User: One valine on the target catches my eye: in the starting model, four residues of the binder's CDR2 touch it. The target is a nucleotidyltransferase domain-containing protein from the Terrabacteria group, and the binder is a nanobody.
Target sequence: MAVEQLPHEVWDIIDRIRVGYDPQRIIVFGSYARGTERSGSDLDLLVVKDTTARWADRVREVSRLVTPRRLPMDIIVKTPDEIEEALRERELFVRQIIEEGIVAYEREPASA
Starting nanobody: EVQLVESGGGLVQAGGSLRLSCVASGILVRDNVLAWYRQPPGNERDWVATINGDETAYADSVKGRFTVSRDNAKNTLYLQMNSLEPEDTATYYCWDGENDIWGQGTLVTVSS
What does the site look like, and how firm is the evidence?

Model: The poses and the binding verdicts both come from structure prediction; nobody has measured them. Residues are numbered sequentially along each chain shown. The valine is target V19. Binder T50, N52, E55 and A57 pack on it, and N52's side chain also hydrogen-bonds to its backbone. E55 forms a salt bridge with target R18, and A57 also touches D15. In CDR3, W95 packs on target R64 and L65, and D100 packs on R64. From the framework, Y37 hydrogen-bonds to R16 and to the backbone of T67, D46 pairs with R70, and W47 packs on D12 and R16. This design is the first reference. A variant replaces it only if it is predicted to bind better.

User: Trial 1 is A59K, at the end of CDR2. Should I prioritize it when choosing which binders to make?

Model: No, deprioritize it; predicted binding falls. A59 only grazes target D12. A lysine could in principle pair with that acid, but the model gives K59 no placement it trusts, so the contacts don't explain the drop. The reference stays as it was.

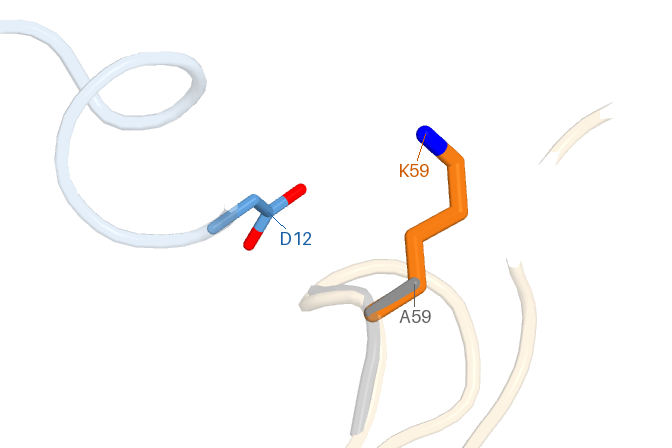
In gray is the old side chain and in orange the new one for A59K, laid onto the earlier design's pose, with target D12 in blue. These views use one predicted model apiece and draw its polar contacts as dashes; the discussion ignores those that don't recur across predictions.

User: Trial 2 is N52G+E55M, both in CDR2. Does this variant lose affinity for the target?

Model: Yes, a large loss of affinity is predicted. N52 holds V19's backbone through its side chain, and E55 pairs with R18. Glycine has no side chain and methionine no charge, so both interactions probably go, though neither new residue is placed reliably. The pair can't be split into separate effects. The reference is unchanged.

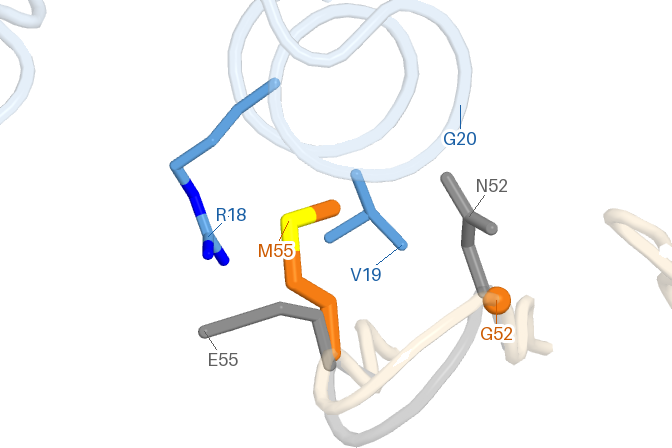
N52G and E55M laid onto the earlier design's pose, near target R18, V19 and G20.

User: My supervisor asked me to check trial 3, W95I+D100A in CDR3. Is it a better binder than the reference?

Model: No, it's predicted to be a much poorer binder. W95 packs on R64 and L65, and D100 on R64. Isoleucine is not aromatic and alanine carries no charge, but without a dependable pose the contacts don't show whether either difference accounts for the fall. The reference stands.

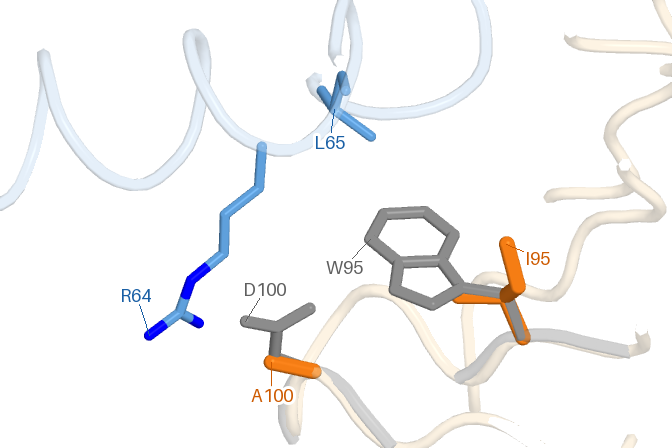
W95I and D100A laid onto the earlier design's pose, near target R64 and L65.

User: Trial 4 stays in CDR3 with G97K+D100E. Will the target be bound less tightly?

Model: Yes, far less tightly, according to the prediction. G97 lightly touches R64, and D100 packs on it. Glutamate keeps the negative charge on a longer side chain, while lysine brings a positive charge towards an arginine. That repulsion may contribute, but the changes came together and neither is confidently placed. The reference remains.

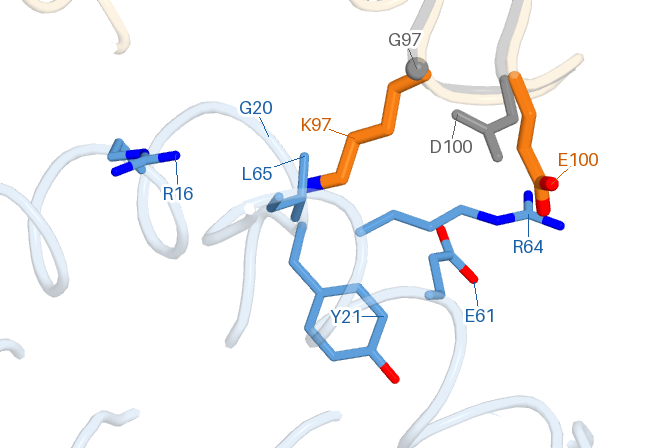
G97K and D100E laid onto the earlier design's pose, with R64 and L65 among the target residues drawn.

User: Trial 5 is A57M+E98Q, one change in CDR2 and one in CDR3. Could it give the binder a tighter hold?

Model: No, a much looser hold is predicted. A57 packs on D15 and V19, and E98 makes slight contact with R64. Methionine is much larger than alanine, so crowding against D15 and V19 is a plausible cause. E98Q removes a negative charge near R64, and its share is unknown. Neither new side chain gets a reliable position, and the reference is kept.

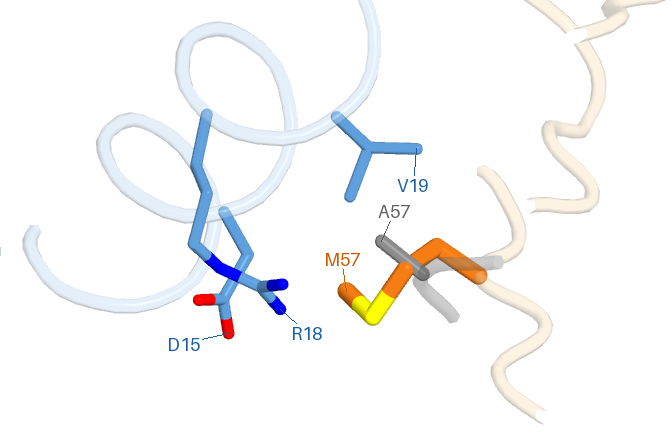
A57M, with target D15, R18 and V19.

User: Trial 6 puts an aromatic residue at the same CDR2 position: A57Y, alone. How does it stack up against the reference?

Model: Far behind it, by prediction. The starting contacts are the same, A57 against D15 and V19, and Y57 has no trustworthy pose. Tyrosine is bulkier still than alanine, so lack of room is again the likely reason. The reference holds.

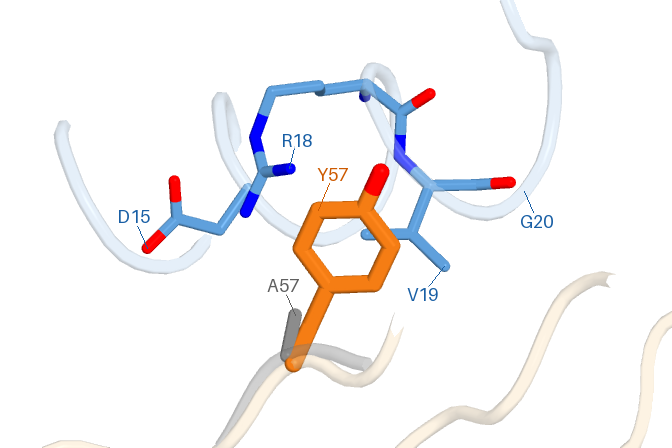
A57Y laid onto the earlier design's pose, near target D15, R18, V19 and G20.

User: Trial 7 is Y58F+D100G, in CDR2 and CDR3. Should I prioritize it?

Model: No, deprioritize it; predicted binding falls steeply. Y58 merely brushes D12, and phenylalanine keeps the ring but drops the hydroxyl. D100 packs on R64, and glycine has no side chain to do so. Neither residue is modelled with confidence, and the contacts don't single out a cause. The reference is retained.

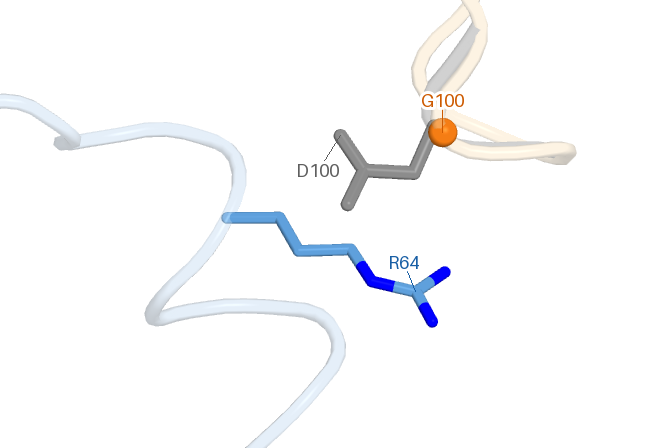
D100G laid onto the earlier design's pose, near target R64.

User: Trial 8 is T56W+G97Q, again spanning CDR2 and CDR3. Does this variant lose affinity?

Model: Yes, and the predicted loss is large. T56 lies lightly against R18 and V19, and G97 lightly against R64. Both replacements are bigger, tryptophan especially, so crowding is a reasonable guess, but the model offers no firm pose and can't apportion the blame. The reference doesn't move.

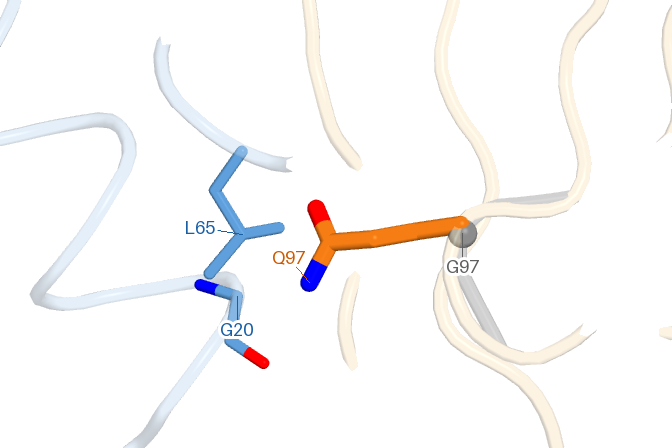
G97Q laid onto the earlier design's pose, near target G20 and L65.

User: My supervisor also wants trial 9 checked: E55R+T56A, neighbors in CDR2. Is it better than the reference?

Model: Yes, it's predicted to be the better binder, and it becomes the new reference. E55 paired with R18; R55 instead forms a salt bridge with target D22 and still packs on V19. A56 keeps only T56's light touch on R18 and V19. Elsewhere, D60's backbone now hydrogen-bonds to D12, and K63 pairs with D15. The new charge pairs probably help, but the two changes are not separated.

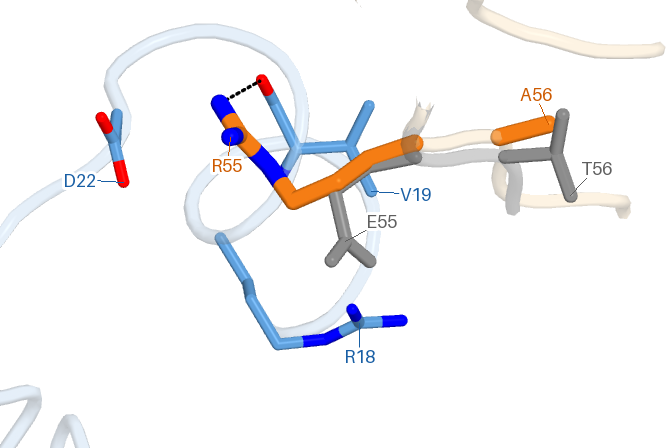
E55R and T56A, with target R18, V19 and D22.

User: Trial 10 tests A57M by itself on that new reference. Will the target be bound less tightly?

Model: Yes, far less tightly, by prediction. A57 still packs on D15 and V19, and M57 has no dependable placement. With no partner this time, the loss belongs to methionine, at least on this reference, and its size is the likeliest reason. R55 and A56 carry forward without it.

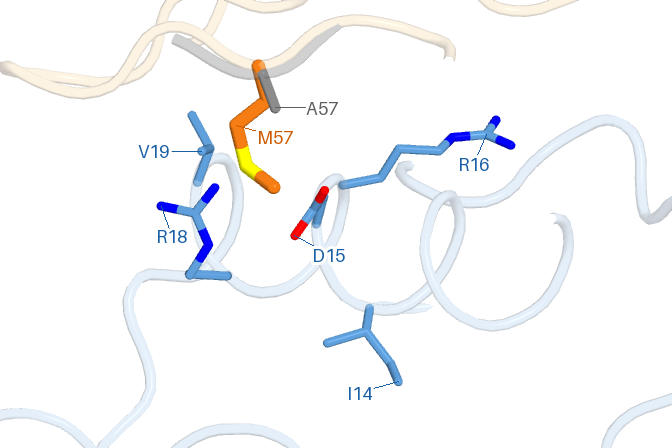
A57M laid onto the earlier design's pose, with D15 and V19 among the target residues drawn.

User: Trial 11 is N52S+D100S, in CDR2 and CDR3. Could it tighten the hold?

Model: No, a far looser hold is predicted. N52 packs on V19 and hydrogen-bonds to its backbone; D100 packs on R64. Serine is polar but shorter than asparagine, so it may not reach V19 as well, and at 100 it removes a charge. The model trusts neither placement, and the effects stay entangled. The reference is unchanged.

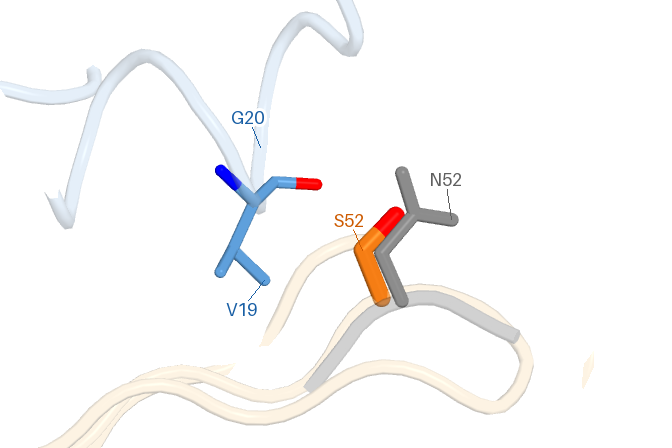
N52S, with target V19 and G20.

User: Trial 12 returns to A59K, now on the reference carrying R55 and A56. How does it stack up?

Model: Ahead of it, by prediction, so K59 joins the reference. A59 had only a faint contact with D12; K59 forms a salt bridge with it. Opposite charges are the likely reason. The same change was predicted to hurt the starting design, so its value seems to depend on the surrounding sequence, though the contacts don't show how.

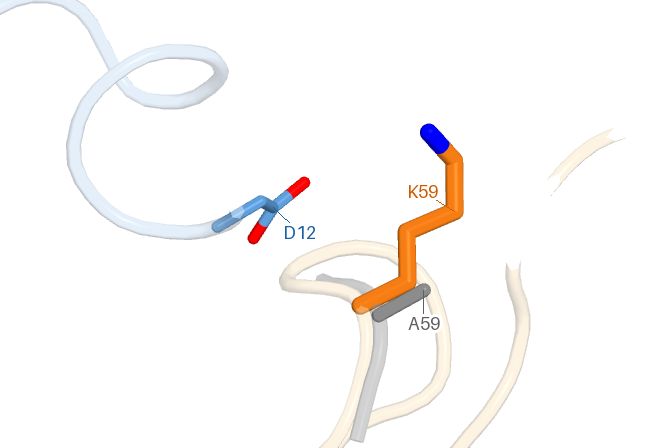
A59K, with target D12.

User: Trial 13 is R55E+G97F: glutamate returns to CDR2 and an aromatic enters CDR3. Should I prioritize it?

Model: No, deprioritize it; a large fall in binding is predicted. R55 packs on V19 and pairs with D22, whereas glutamate has the same charge as D22 and can't make that pair. G97's backbone hydrogen-bonds to R64, and phenylalanine adds bulk there. Losing the D22 pair probably matters, but F97 may too, and neither is placed with confidence. The reference keeps R55 and G97.

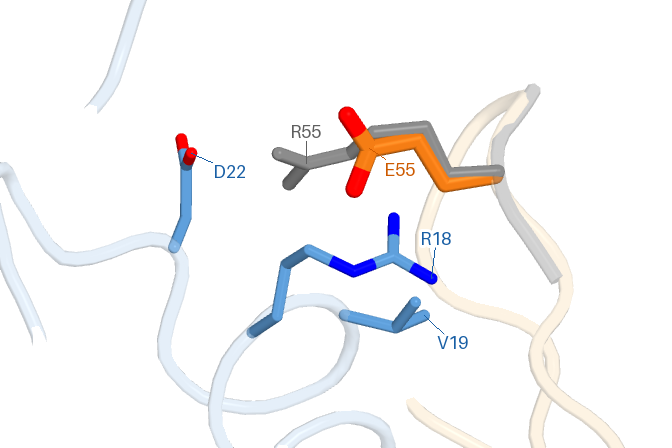
R55E laid onto the earlier design's pose, near target R18, V19 and D22.

User: Trial 14 is Y58V+G97P, in CDR2 and CDR3. Does this variant lose affinity?

Model: No, predicted affinity is about the same, so the reference stays. V58 loses Y58's faint contact with D12. P97 gives up the backbone hydrogen bond to R64 but packs on L65. Y37 now packs on T67 and T50 on V19, while K63's salt bridge with D15 and W95's packing on L65 disappear. Gains and losses may roughly cancel.

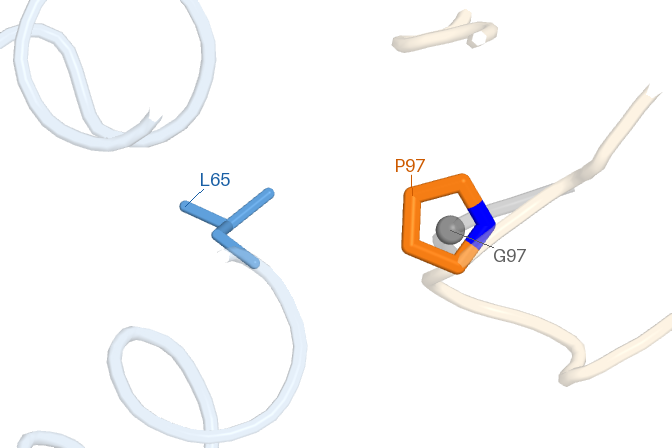
G97P, with target L65.

User: Trial 15, also for my supervisor, is Y58H+G97I at the same two positions. Is it better than the reference?

Model: Yes, it's the better binder by prediction, and both changes carry forward. H58 touches D12 as lightly as Y58 did. I97 keeps the backbone hydrogen bond to R64 and adds packing on R64 and L65. D100 gains a salt bridge with R64, Y37 packs on T67, and W95 lets go of L65. Isoleucine's greasy side chain against L65 is a likely contributor, though H58 can't be ruled out.

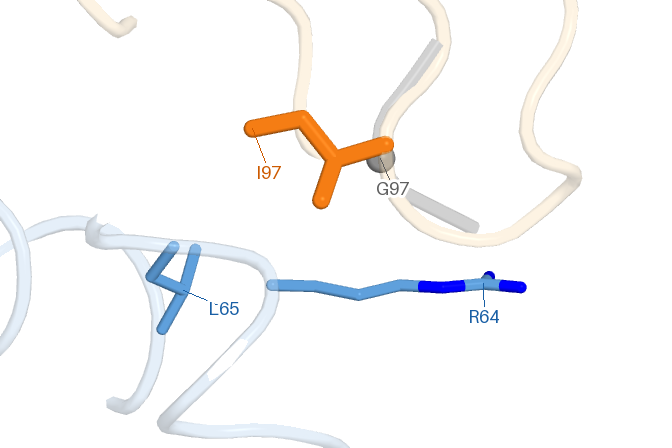
G97I, with target R64 and L65.

User: Trial 16 is K59Y+D100P, in CDR2 and CDR3. Will the target be bound less tightly?

Model: Yes, less tightly, by prediction. K59 lies only lightly on D12 in this reference, and Y59 packs on it more fully. P100, however, has no lasting target contact, where D100 packed on R64 and paired with it. D60's packing on H8 and E98's backbone hydrogen bond to R64 go as well. The losses around R64 may outweigh the gain at D12, but the pair isn't separated. The reference stays.

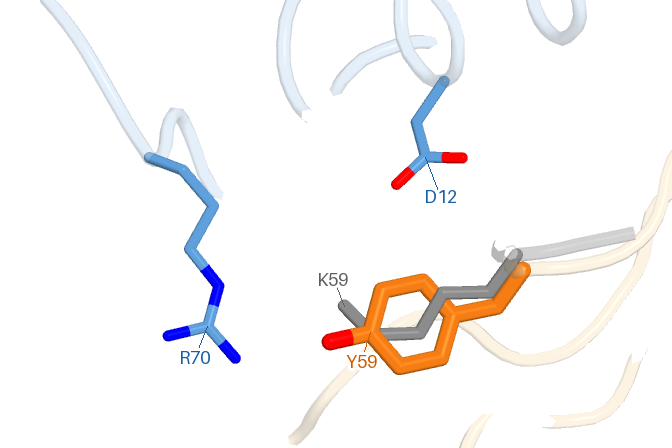
K59Y, with target D12 and R70.

User: Trial 17 is W95S+D100N in CDR3. Could it give a tighter hold?

Model: No, the predicted hold stays similar, and the reference is kept. W95 packs on R64, and D100 packs on it and forms a salt bridge; S95 and N100 keep no stable contact with the target, and I97's backbone hydrogen bond to R64 goes too. The contacts don't explain why so much can be lost at so little predicted cost.

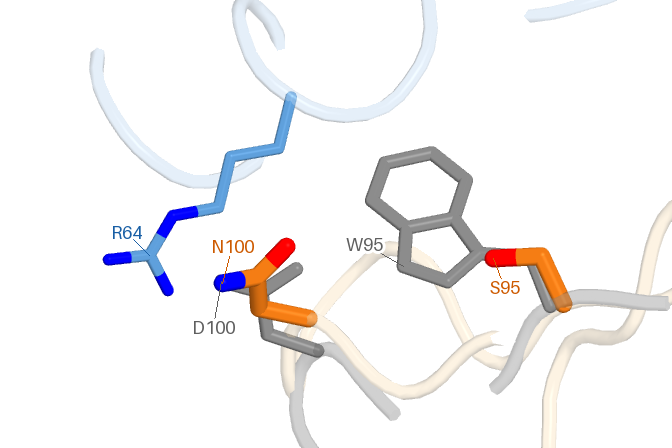
W95S and D100N, with target R64.

User: Trial 18 is I51Y+D100Q, in CDR2 and CDR3. How does it stack up?

Model: Far behind it, by prediction. I51 touches V19 only slightly, and tyrosine is larger. D100 packs on and pairs with R64, and glutamine has no charge for that pair. As uncharged N100 came out level alongside S95, the lost charge alone is a weak explanation; Y51's bulk may matter more, but no reliable pose confirms it. The reference is unchanged.

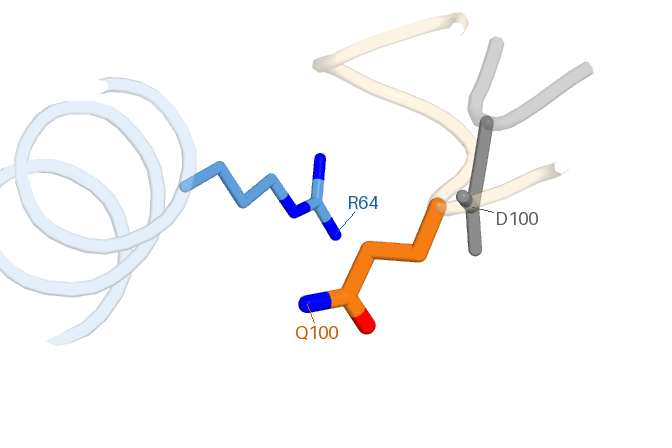
D100Q, with target R64.

User: Which design is best overall?

Model: The one from trial 15, carrying E55R, T56A, Y58H, A59K and G97I. It is predicted to bind far better than the start, with moderate confidence in its modelled interface.
Final nanobody: EVQLVESGGGLVQAGGSLRLSCVASGILVRDNVLAWYRQPPGNERDWVATINGDRAAHKDSVKGRFTVSRDNAKNTLYLQMNSLEPEDTATYYCWDIENDIWGQGTLVTVSS

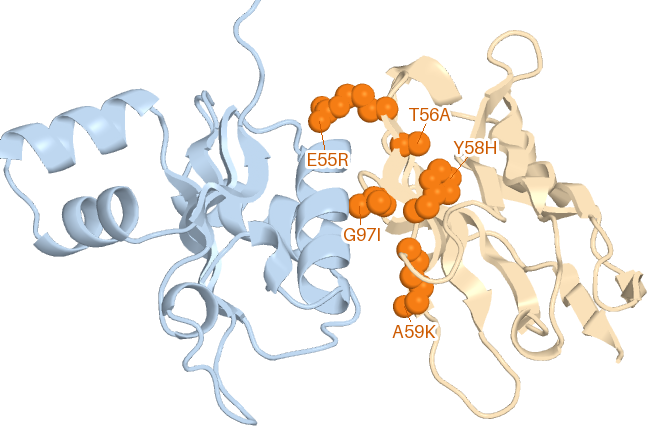
The whole final complex, target in pale blue and binder in pale orange, with the side chains that differ from the start as orange spheres.

User: So what does this target want from a binder?

Model: The predictions favor a close-fitting CDR2 over V19. Position 57 wants alanine: methionine alone and tyrosine alone both fall far. Position 52 favors asparagine, whose side chain holds V19's backbone; glycine and serine both fail there, though always with a partner change. Position 55 favors arginine, which pairs with D22 despite sitting near R18, and position 56 seems to want a small residue; those two arrived together. Lysine at 59 suits acidic D12, but only once R55 and A56 are present.

In CDR3, isoleucine at 97 looks best, packing on R64 and L65. Proline is about level with glycine there, while lysine, glutamine and phenylalanine appear only in pairs that fall far. An acid at 100 can pair with R64, and W95 can pack on it, yet losing both together costs little in the final design, so treat them as useful rather than proven essential. Position 58 seems tolerant, since valine and histidine both appear in variants that hold up.

Y37, D46, W47, D60 and K63 also contact the target but were never varied, so keeping them is the cautious choice. Above all, avoid bulk at 57, and be wary of it at 51 and 56, where the evidence comes only from paired changes.